# Fitting an antibody to the response regulatory domain of RpfC

The surface this antibody covers is mostly helical, with adjoining loops and a little strand, and it mixes acidic side chains with polar and hydrophobic ones. It belongs to the response regulatory domain of the sensory/regulatory protein RpfC from Xanthomonas campestris pv. campestris.

Target sequence: RMLVADDHEANRMVLQRLLEKAGHKVLCVNGAEQVLDAMAEEDYDAVIVDLHMPGMNGLDMLKQLRVMQASGMRYTPVVVLSADVTPEAIRACEQAGARAFLAKPVVAAKLLDTLADLA

Starting antibody Fv: VH: QVQLVQSGAEVKKPGASVKVSCKASGYTPRGFLIHWVRQAPGQGLEWMGYISLKFPRLKYNEKFKGKATMTSDTSASTAYMELSSLRSDDTAVYYCARRRSASSYALYYWGQGTTVTVSS VL: DIVMTQSPSTLSASVGDRVTITCKASQSDDLNVAWYQQKPGKAPKLLISDVSTLASGVPSRFSGSGSGTEFTLTISSLQPDDFATYFCQQVEYYPYTFGQGTKLEIK

The two are predicted to dock like this:
Amino acid sequence: RMLVADDHEANRMVLQRLLEKAGHKVLCVNGAEQVLDAMAEEDYDAVIVDLHMPGMNGLDMLKQLRVMQASGMRYTPVVVLSADVTPEAIRACEQAGARAFLAKPVVAAKLLDTLADLA
Amino acid sequence: QVQLVQSGAEVKKPGASVKVSCKASGYTPRGFLIHWVRQAPGQGLEWMGYISLKFPRLKYNEKFKGKATMTSDTSASTAYMELSSLRSDDTAVYYCARRRSASSYALYYWGQGTTVTVSS
Amino acid sequence: DIVMTQSPSTLSASVGDRVTITCKASQSDDLNVAWYQQKPGKAPKLLISDVSTLASGVPSRFSGSGSGTEFTLTISSLQPDDFATYFCQQVEYYPYTFGQGTKLEIK
Repeated sequence: RMLVADDHEANRMVLQRLLEKAGHKVLCVNGAEQVLDAMAEEDYDAVIVDLHMPGMNGLDMLKQLRVMQASGMRYTPVVVLSADVTPEAIRACEQAGARAFLAKPVVAAKLLDTLADLA
Repeated sequence: QVQLVQSGAEVKKPGASVKVSCKASGYTPRGFLIHWVRQAPGQGLEWMGYISLKFPRLKYNEKFKGKATMTSDTSASTAYMELSSLRSDDTAVYYCARRRSASSYALYYWGQGTTVTVSS
Repeated sequence: DIVMTQSPSTLSASVGDRVTITCKASQSDDLNVAWYQQKPGKAPKLLISDVSTLASGVPSRFSGSGSGTEFTLTISSLQPDDFATYFCQQVEYYPYTFGQGTKLEIK
């Protein structure tokens, strides 16, 4: 079961279709806060989050997720997507606990290979 | 079956505080976000925020920051909302509610409501 | 905050009538909207989630639709049990605001 966050509906639809075609069950949400809310309700196998979203961004989400995991929430790998591929952005996400960082625009094969490596 | 049972009605004087409880029972280890919704007499519904029964996750509607304090007791499966410095316009029915699942954002399960009356 | 404005505020109708209640959002774009029914002295009851999805146990005469800034609840043939107050709620952006309510009264 996959949890996908992007603040643009078109991006969510593209990701959802890609992942469902590959056999994944997908829940889409529109922001980082909604990711945290969904994870507080149910377990997921992976989270795919856009780094830059209005309000809480993907980096802030990772920091909040770490606090929740310290309280006993099950570890869930997070893949960050971003057009911002500076070494600083990548390092910050990895230090906050991201399992992988992928550049936008998303290459389907690269995303699917990344998810396969999480298994 | 999921049930949300709230504490009984309260009558308070201005300046006092009150703590309303919401005990969740039935369906278990998922669905830990408890939402609070208020309804003043003859008025509509207002979303106040939510708190997780299990994780350190909560969100306030900014309108109610400073007025409401939400806490929880994981072992008792109970959420609490304390209202401070009560005024007459805090008179309302306070509901707790939760979603059916993470894929449904709407509030499916509702407590019976707790009437708080603030009068001198 | 996204303001949800319902119309009409009060609606008088007869058993068997088709009624439509409208909820208009102050901001557009991808709102997720729910509809609730509330009878006096009772907690709200969910009717419609996700704009158009009928909640479990809700009669099929209830339907929801909408997009952008406008959302509607339709009752295709009123029954005596349907006289109540109806609320919309957007559940997309914090705070999750409700409409002010529409009271459906017997004519």

All structures and binding effects described here come from computer prediction, not from laboratory measurement. Antibody residues are marked heavy-chain or light-chain and numbered sequentially along each chain. In each trial, a script makes replacements in the best design so far, called the template. The first template has no reliably predicted position on the target.

## The heavy-chain loops

Problem 1: Is predicted binding impaired by heavy-chain G31N/P56W/R99K?

Solution: No, it stays equally poor, and the template is unchanged. The trial adds an amide to CDR-H1, puts a bulky ring in CDR-H2 and exchanges one positive side chain for another in CDR-H3. Neither design settles convincingly on the target, so there are no contacts to compare.

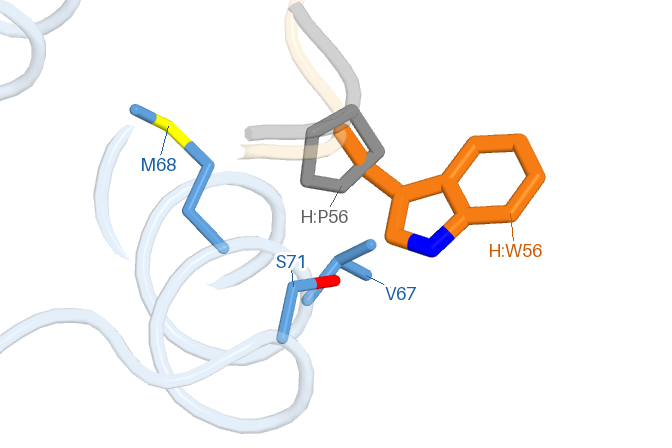
Heavy-chain P56W is shown near target Val67, Met68 and Ser71, with the old side chain gray, the new one orange and target residues blue. Only one of the repeated predictions is pictured each time, with dashes for its possible hydrogen bonds; the text counts only contacts that most of the models share.

Problem 2: Does heavy-chain F55Y/P56I/R57Y disrupt the modelled association with the target?

Solution: No, association is predicted to improve, and this becomes the template. CDR-H2 now has a defined seat. Heavy-chain Tyr55 rests against target Ala40, Gly72 and Met73. Heavy-chain Ile56 meets target Val67 and Ser71, while its backbone hydrogen-bonds to Gln64 and Ser71.

Heavy-chain Tyr57 lies against target Leu36, Asp37, Gln64 and Met68, hydrogen-bonding to Asp37 and the Glu33 backbone. A ring tipped with a hydroxyl plausibly suits this partly greasy, partly polar patch, though the trial isolates no single replacement.

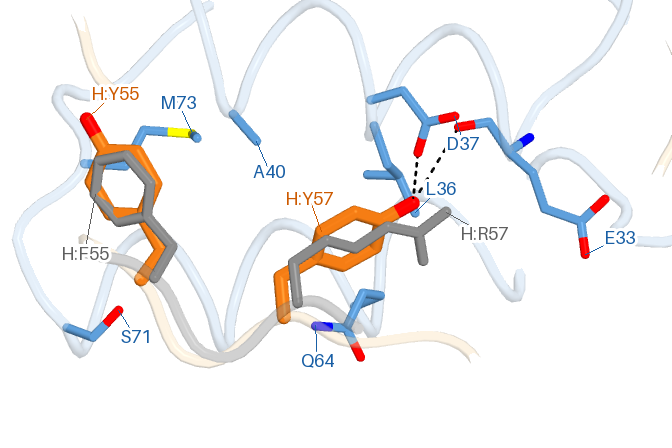
Heavy-chain R57Y and F55Y are shown with target Glu33, Leu36, Asp37, Ala40, Gln64, Ser71 and Met73.

## Around target Gln34, Glu41 and Glu42

Problem 3: What verdict describes the predicted binding consequence of heavy-chain A102P with light-chain E92Q?

Solution: None. The template stays. Heavy-chain Pro102 touches target Ala38 and Glu42, as alanine does, and adds Glu41. Light-chain Gln92 preserves glutamate's hydrogen bonds to target Asn30 and Gln34. Elsewhere, heavy-chain Arg30 gains bonds to the target backbone while other heavy-chain contacts lapse, so gains and losses may cancel.

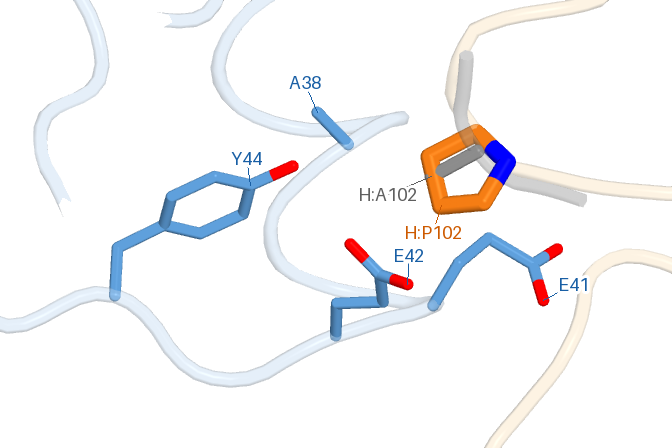
Heavy-chain A102P is shown with target Ala38, Glu41, Glu42 and Tyr44.

Problem 4: Is predicted binding impaired by heavy-chain F32Y/L33F/I56G?

Solution: Yes, it is impaired in the model, and the replacements are dropped. In the template, heavy-chain Phe32 and Leu33 both lean on target Glu41, with Leu33 also reaching target Asp37 and Ala40. The variant cannot be placed reliably. A ring at heavy-chain position 33 may crowd the helix, or glycine at 56 may loosen CDR-H2 and give up the contact with target Val67.

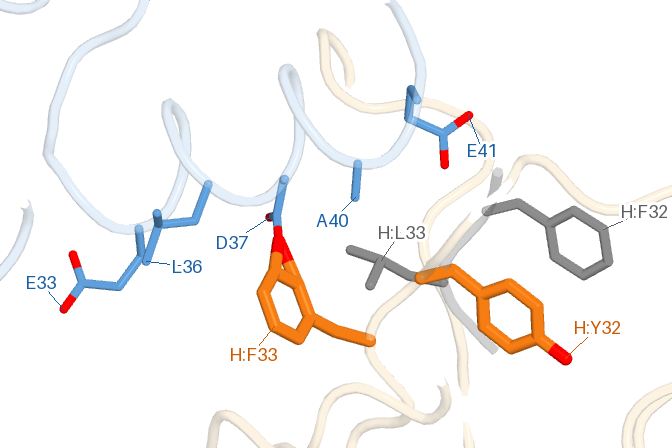
Heavy-chain L33F and F32Y are shown with target Glu33, Leu36, Asp37, Ala40 and Glu41.

Problem 5: Does heavy-chain F32D/S101K/S103V disrupt the modelled association?

Solution: Yes, predicted association suffers, so the template holds. Heavy-chain Ser101 only grazes target Glu41 and Glu42, and heavy-chain Ser103 just brushes target Leu27. Lysine might seem a good match for those acids, but aspartate at heavy-chain position 32 puts negative charge where a ring meets target Glu41. Repulsion is one possible cause, although the variant gives no dependable arrangement to inspect.

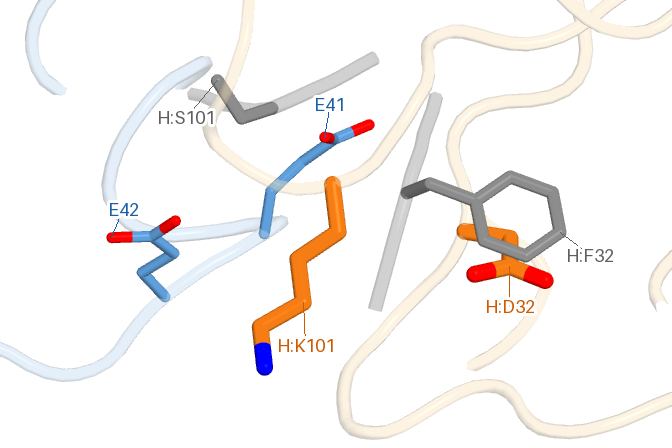
Heavy-chain F32D and S101K are shown with target Glu41 and Glu42.

## CDR-H3 and the light-chain loops

Problem 6: What verdict describes the predicted binding consequence of heavy-chain A102P with light-chain E92Q/Y96W?

Solution: Improvement. The predicted gain is large, and all three replacements enter the template. Heavy-chain Pro102 and light-chain Gln92 largely retain their predecessors' contacts. Since that pair alone is neutral in trial 3, light-chain Y96W makes the difference in this setting.

Curiously, light-chain Tyr96 hydrogen-bonds to target Asp37, whereas tryptophan makes no lasting target contact. Meanwhile, heavy-chain Arg99 gains a salt bridge to target Glu41, and heavy-chain Tyr105 settles against target Gln34. The larger ring may help indirectly by supporting CDR-H3.

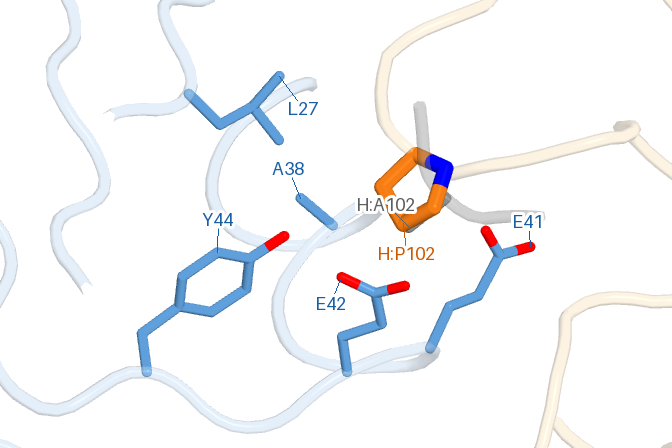
Heavy-chain A102P is shown with target Leu27, Ala38, Glu41, Glu42 and Tyr44.

Problem 7: Is predicted binding impaired by light-chain D29V/T53S?

Solution: No, it is computed to be about the same, and the template is kept. Neither position holds a steady contact with the target before or after, which probably explains why even removing a charge matters little.

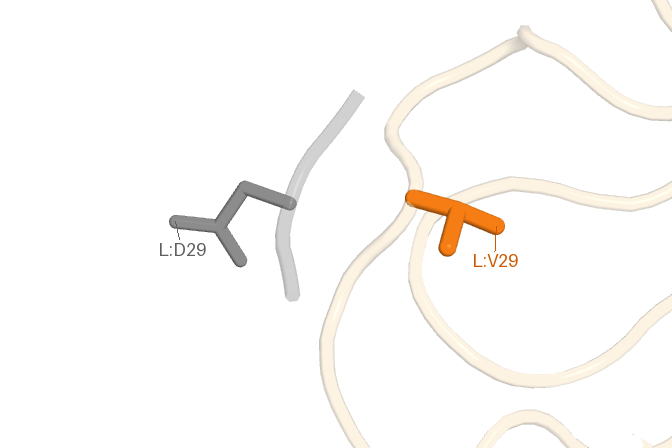
Light-chain D29V is shown with the old binder laid onto the new pose and no target residue near enough to draw.

Problem 8: Does heavy-chain Y105P with light-chain V51A disrupt the modelled association?

Solution: No, predicted association is promoted, and both replacements are carried forward. Heavy-chain Tyr105 touches target Val29 and Gln34 and hydrogen-bonds to the Asn30 backbone, all of which proline gives up. Light-chain position 51 has no stable target contact either way. The contacts do not explain the gain. Proline may stiffen CDR-H3, but its effect cannot be separated from alanine's.

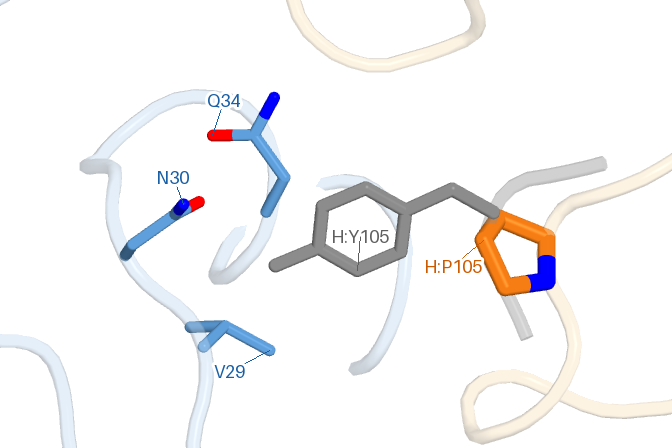
Heavy-chain Y105P is shown with target Val29, Asn30 and Gln34.

Problem 9: What verdict describes the predicted binding consequence of heavy-chain F32Y/L53I/P102A?

Solution: None. The template is unchanged. Heavy-chain Tyr32 keeps a ring against target Glu41, and heavy-chain position 53 remains unengaged. Heavy-chain Ala102 covers target Ala38 and Glu42 like proline, adding a backbone hydrogen bond to Glu42. Light-chain Asp30 loses its salt bridge to target Arg12 at no evident net cost.

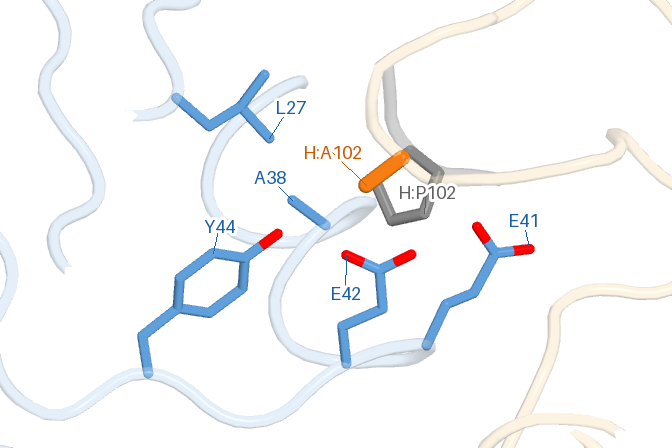
Heavy-chain P102A is shown with target Leu27, Ala38, Glu41, Glu42 and Tyr44.

Problem 10: Is predicted binding impaired by heavy-chain F32Y/P102A with light-chain D30S?

Solution: Yes, binding is expected to weaken, and the variant is set aside. The heavy-chain replacements make the same contacts as in trial 9, which points toward light-chain D30S. Aspartate forms a salt bridge with target Arg12 and hydrogen-bonds to target Asn30, while serine merely skims Asn30. Because trial 9 tolerates losing the bridge, the hydrogen bond, or the combined loss, may matter more.

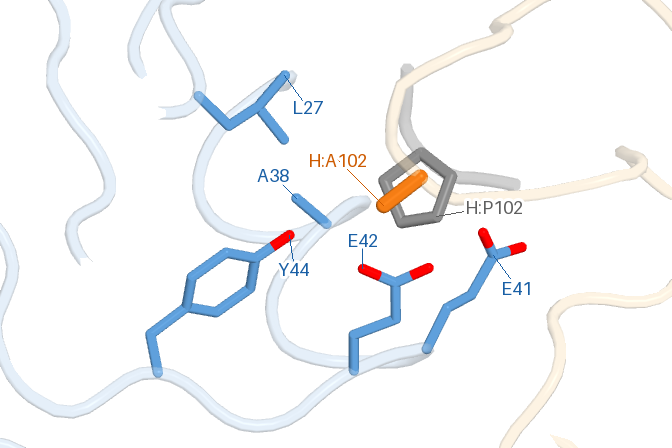
Heavy-chain P102A appears beside target Leu27, Ala38, Glu41, Glu42 and Tyr44.

## Around target Glu33 and Asp37

Problem 11: Does heavy-chain Y57R with light-chain V33L/T53S disrupt the modelled association?

Solution: Yes, association is predicted to weaken, and the template stays. Heavy-chain Arg57 forms salt bridges with target Glu33 and Asp37 and still touches Leu36 and Met68, but lacks tyrosine's close fit against Asp37, Ala40 and Gln64. Heavy-chain Ile56 also loses its backbone bond to target Gln64. Fit seems to outweigh charge pairing here, although the light-chain replacements, which make no steady target contact, could act indirectly.

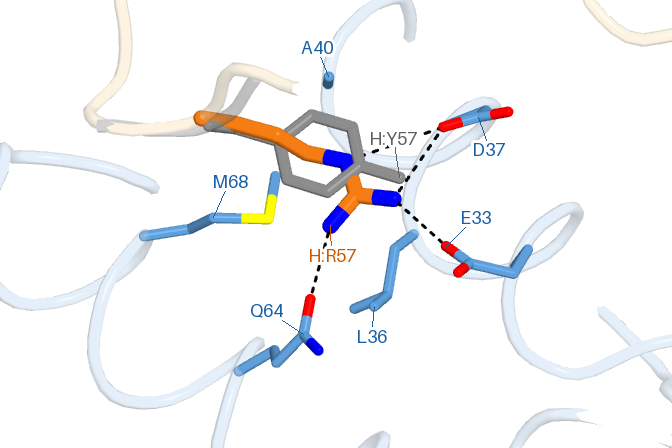
Heavy-chain Y57R is shown with target Glu33, Leu36, Asp37, Ala40, Gln64 and Met68.

Problem 12: What verdict describes the predicted binding consequence of heavy-chain Y50N/K59Y with light-chain Q92K?

Solution: Decline. None of these is kept. Heavy-chain Tyr50 hydrogen-bonds to target Asp37, which the shorter asparagine hardly reaches, and replacing heavy-chain Lys59 removes a salt bridge to target Glu33. Light-chain Lys92 still engages target Asn30 and Gln34, and nearby light-chain residues gain hydrogen bonds, so the heavy-chain losses are the likelier cause.

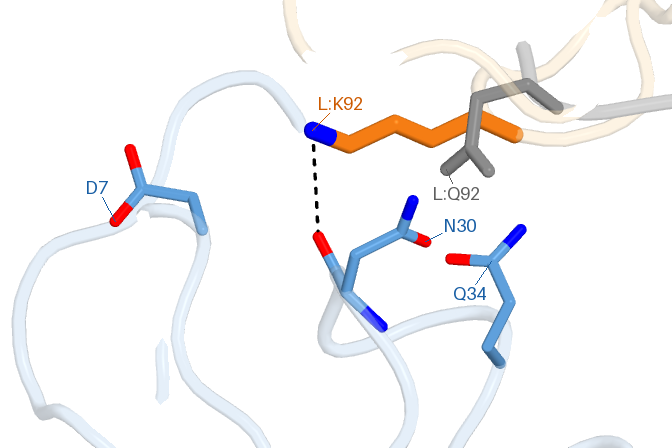
Light-chain Q92K is shown with target Asp7, Asn30 and Gln34.

## The flanks of the heavy-chain footprint

Problem 13: Is predicted binding impaired by heavy-chain G31Y/L33H/S103M?

Solution: Yes, severely in the model, so the template remains. Heavy-chain Gly31 and Ser103 only brush the target, and both become much bulkier. Heavy-chain Leu33, nestled against target Asp37, Ala40 and Glu41, becomes a polar ring. Crowding or lost hydrophobic contact could be responsible, but the variant has no trustworthy placement to tell them apart.

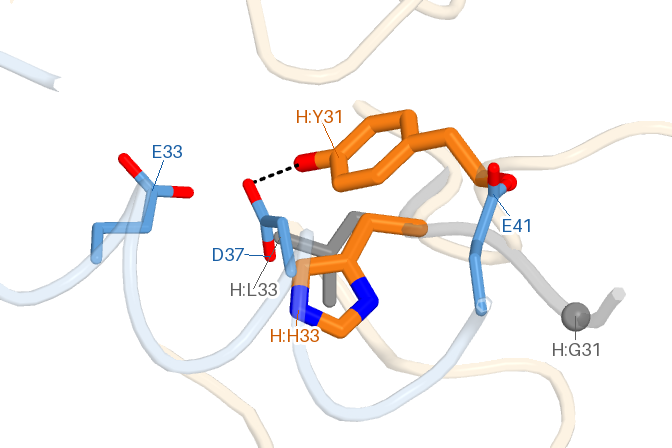
Heavy-chain L33H and G31Y are shown with target Glu33, Asp37 and Glu41, with the old binder laid onto the new pose.

Problem 14: Does heavy-chain L53V/K54G/I56P disrupt the modelled association?

Solution: No, predicted association is essentially unaffected, and the template is retained. Heavy-chain positions 53 and 54 have little contact to lose. Heavy-chain Pro56 still meets target Val67 and Ser71, adds Met68 and keeps the backbone bond to Gln64, though not to Ser71. Proline is the starting residue here, which suggests that the gain in trial 2 owes more to the tyrosines.

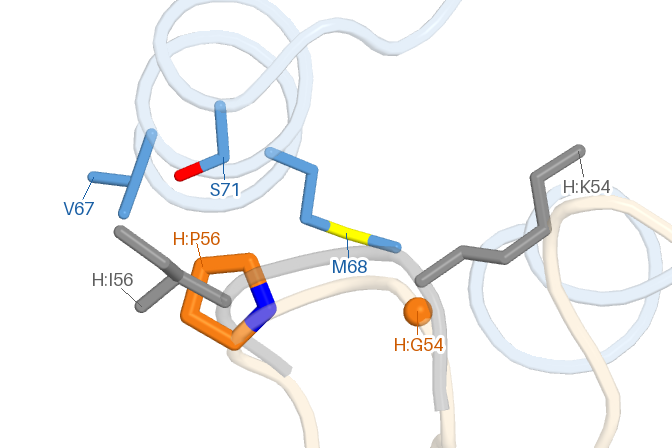
Heavy-chain I56P and K54G are shown with target Val67, Met68 and Ser71.

## The whole interface

The best design is the template from trial 8, carrying heavy-chain F55Y/P56I/R57Y/A102P/Y105P and light-chain V51A/E92Q/Y96W. It is predicted to bind far better than the start, with a confidently modelled interface.

Final sequence: VH: QVQLVQSGAEVKKPGASVKVSCKASGYTPRGFLIHWVRQAPGQGLEWMGYISLKYIYLKYNEKFKGKATMTSDTSASTAYMELSSLRSDDTAVYYCARRRSPSSPALYYWGQGTTVTVSS VL: DIVMTQSPSTLSASVGDRVTITCKASQSDDLNVAWYQQKPGKAPKLLISDASTLASGVPSRFSGSGSGTEFTLTISSLQPDDFATYFCQQVQYYPWTFGQGTKLEIK

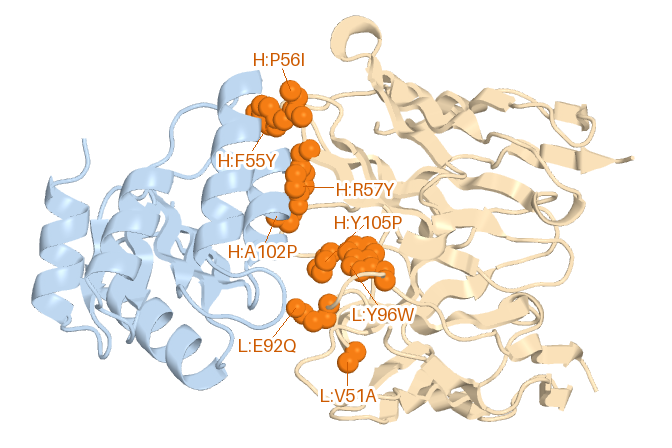
The final complex is shown with the target pale blue, the binder pale orange and side chains that differ from the start as orange spheres.

The predictions favor a binder that surrounds target Asp37 and Glu41 and covers the neighboring hydrophobic patch. Heavy-chain tyrosines at 50 and 57 offer Asp37 both rings and hydroxyls, while heavy-chain Tyr55 and isoleucine or proline at 56 cover target Met73 and Val67. Target Glu41 is met by heavy-chain Leu33 and an aromatic ring at 32. Heavy-chain Arg30, Lys59 and Arg99 supply positive partners for target Asp43, Glu33 and Glu41, respectively.

On the light-chain side, the predictions favor aspartate at 30 and a hydrogen-bonding side chain at 92, both facing target Asn30, along with tryptophan at 96 in an apparently supporting role. Light-chain Tyr94 also hydrogen-bonds to target Asp37.

The cautions come from combined replacements and are less certain. The predictions disfavor rings at heavy-chain position 33, an acid at 32, glycine at 56 and arginine at 57, as well as giving up the polar contacts of heavy-chain Tyr50 and Lys59 or light-chain Asp30.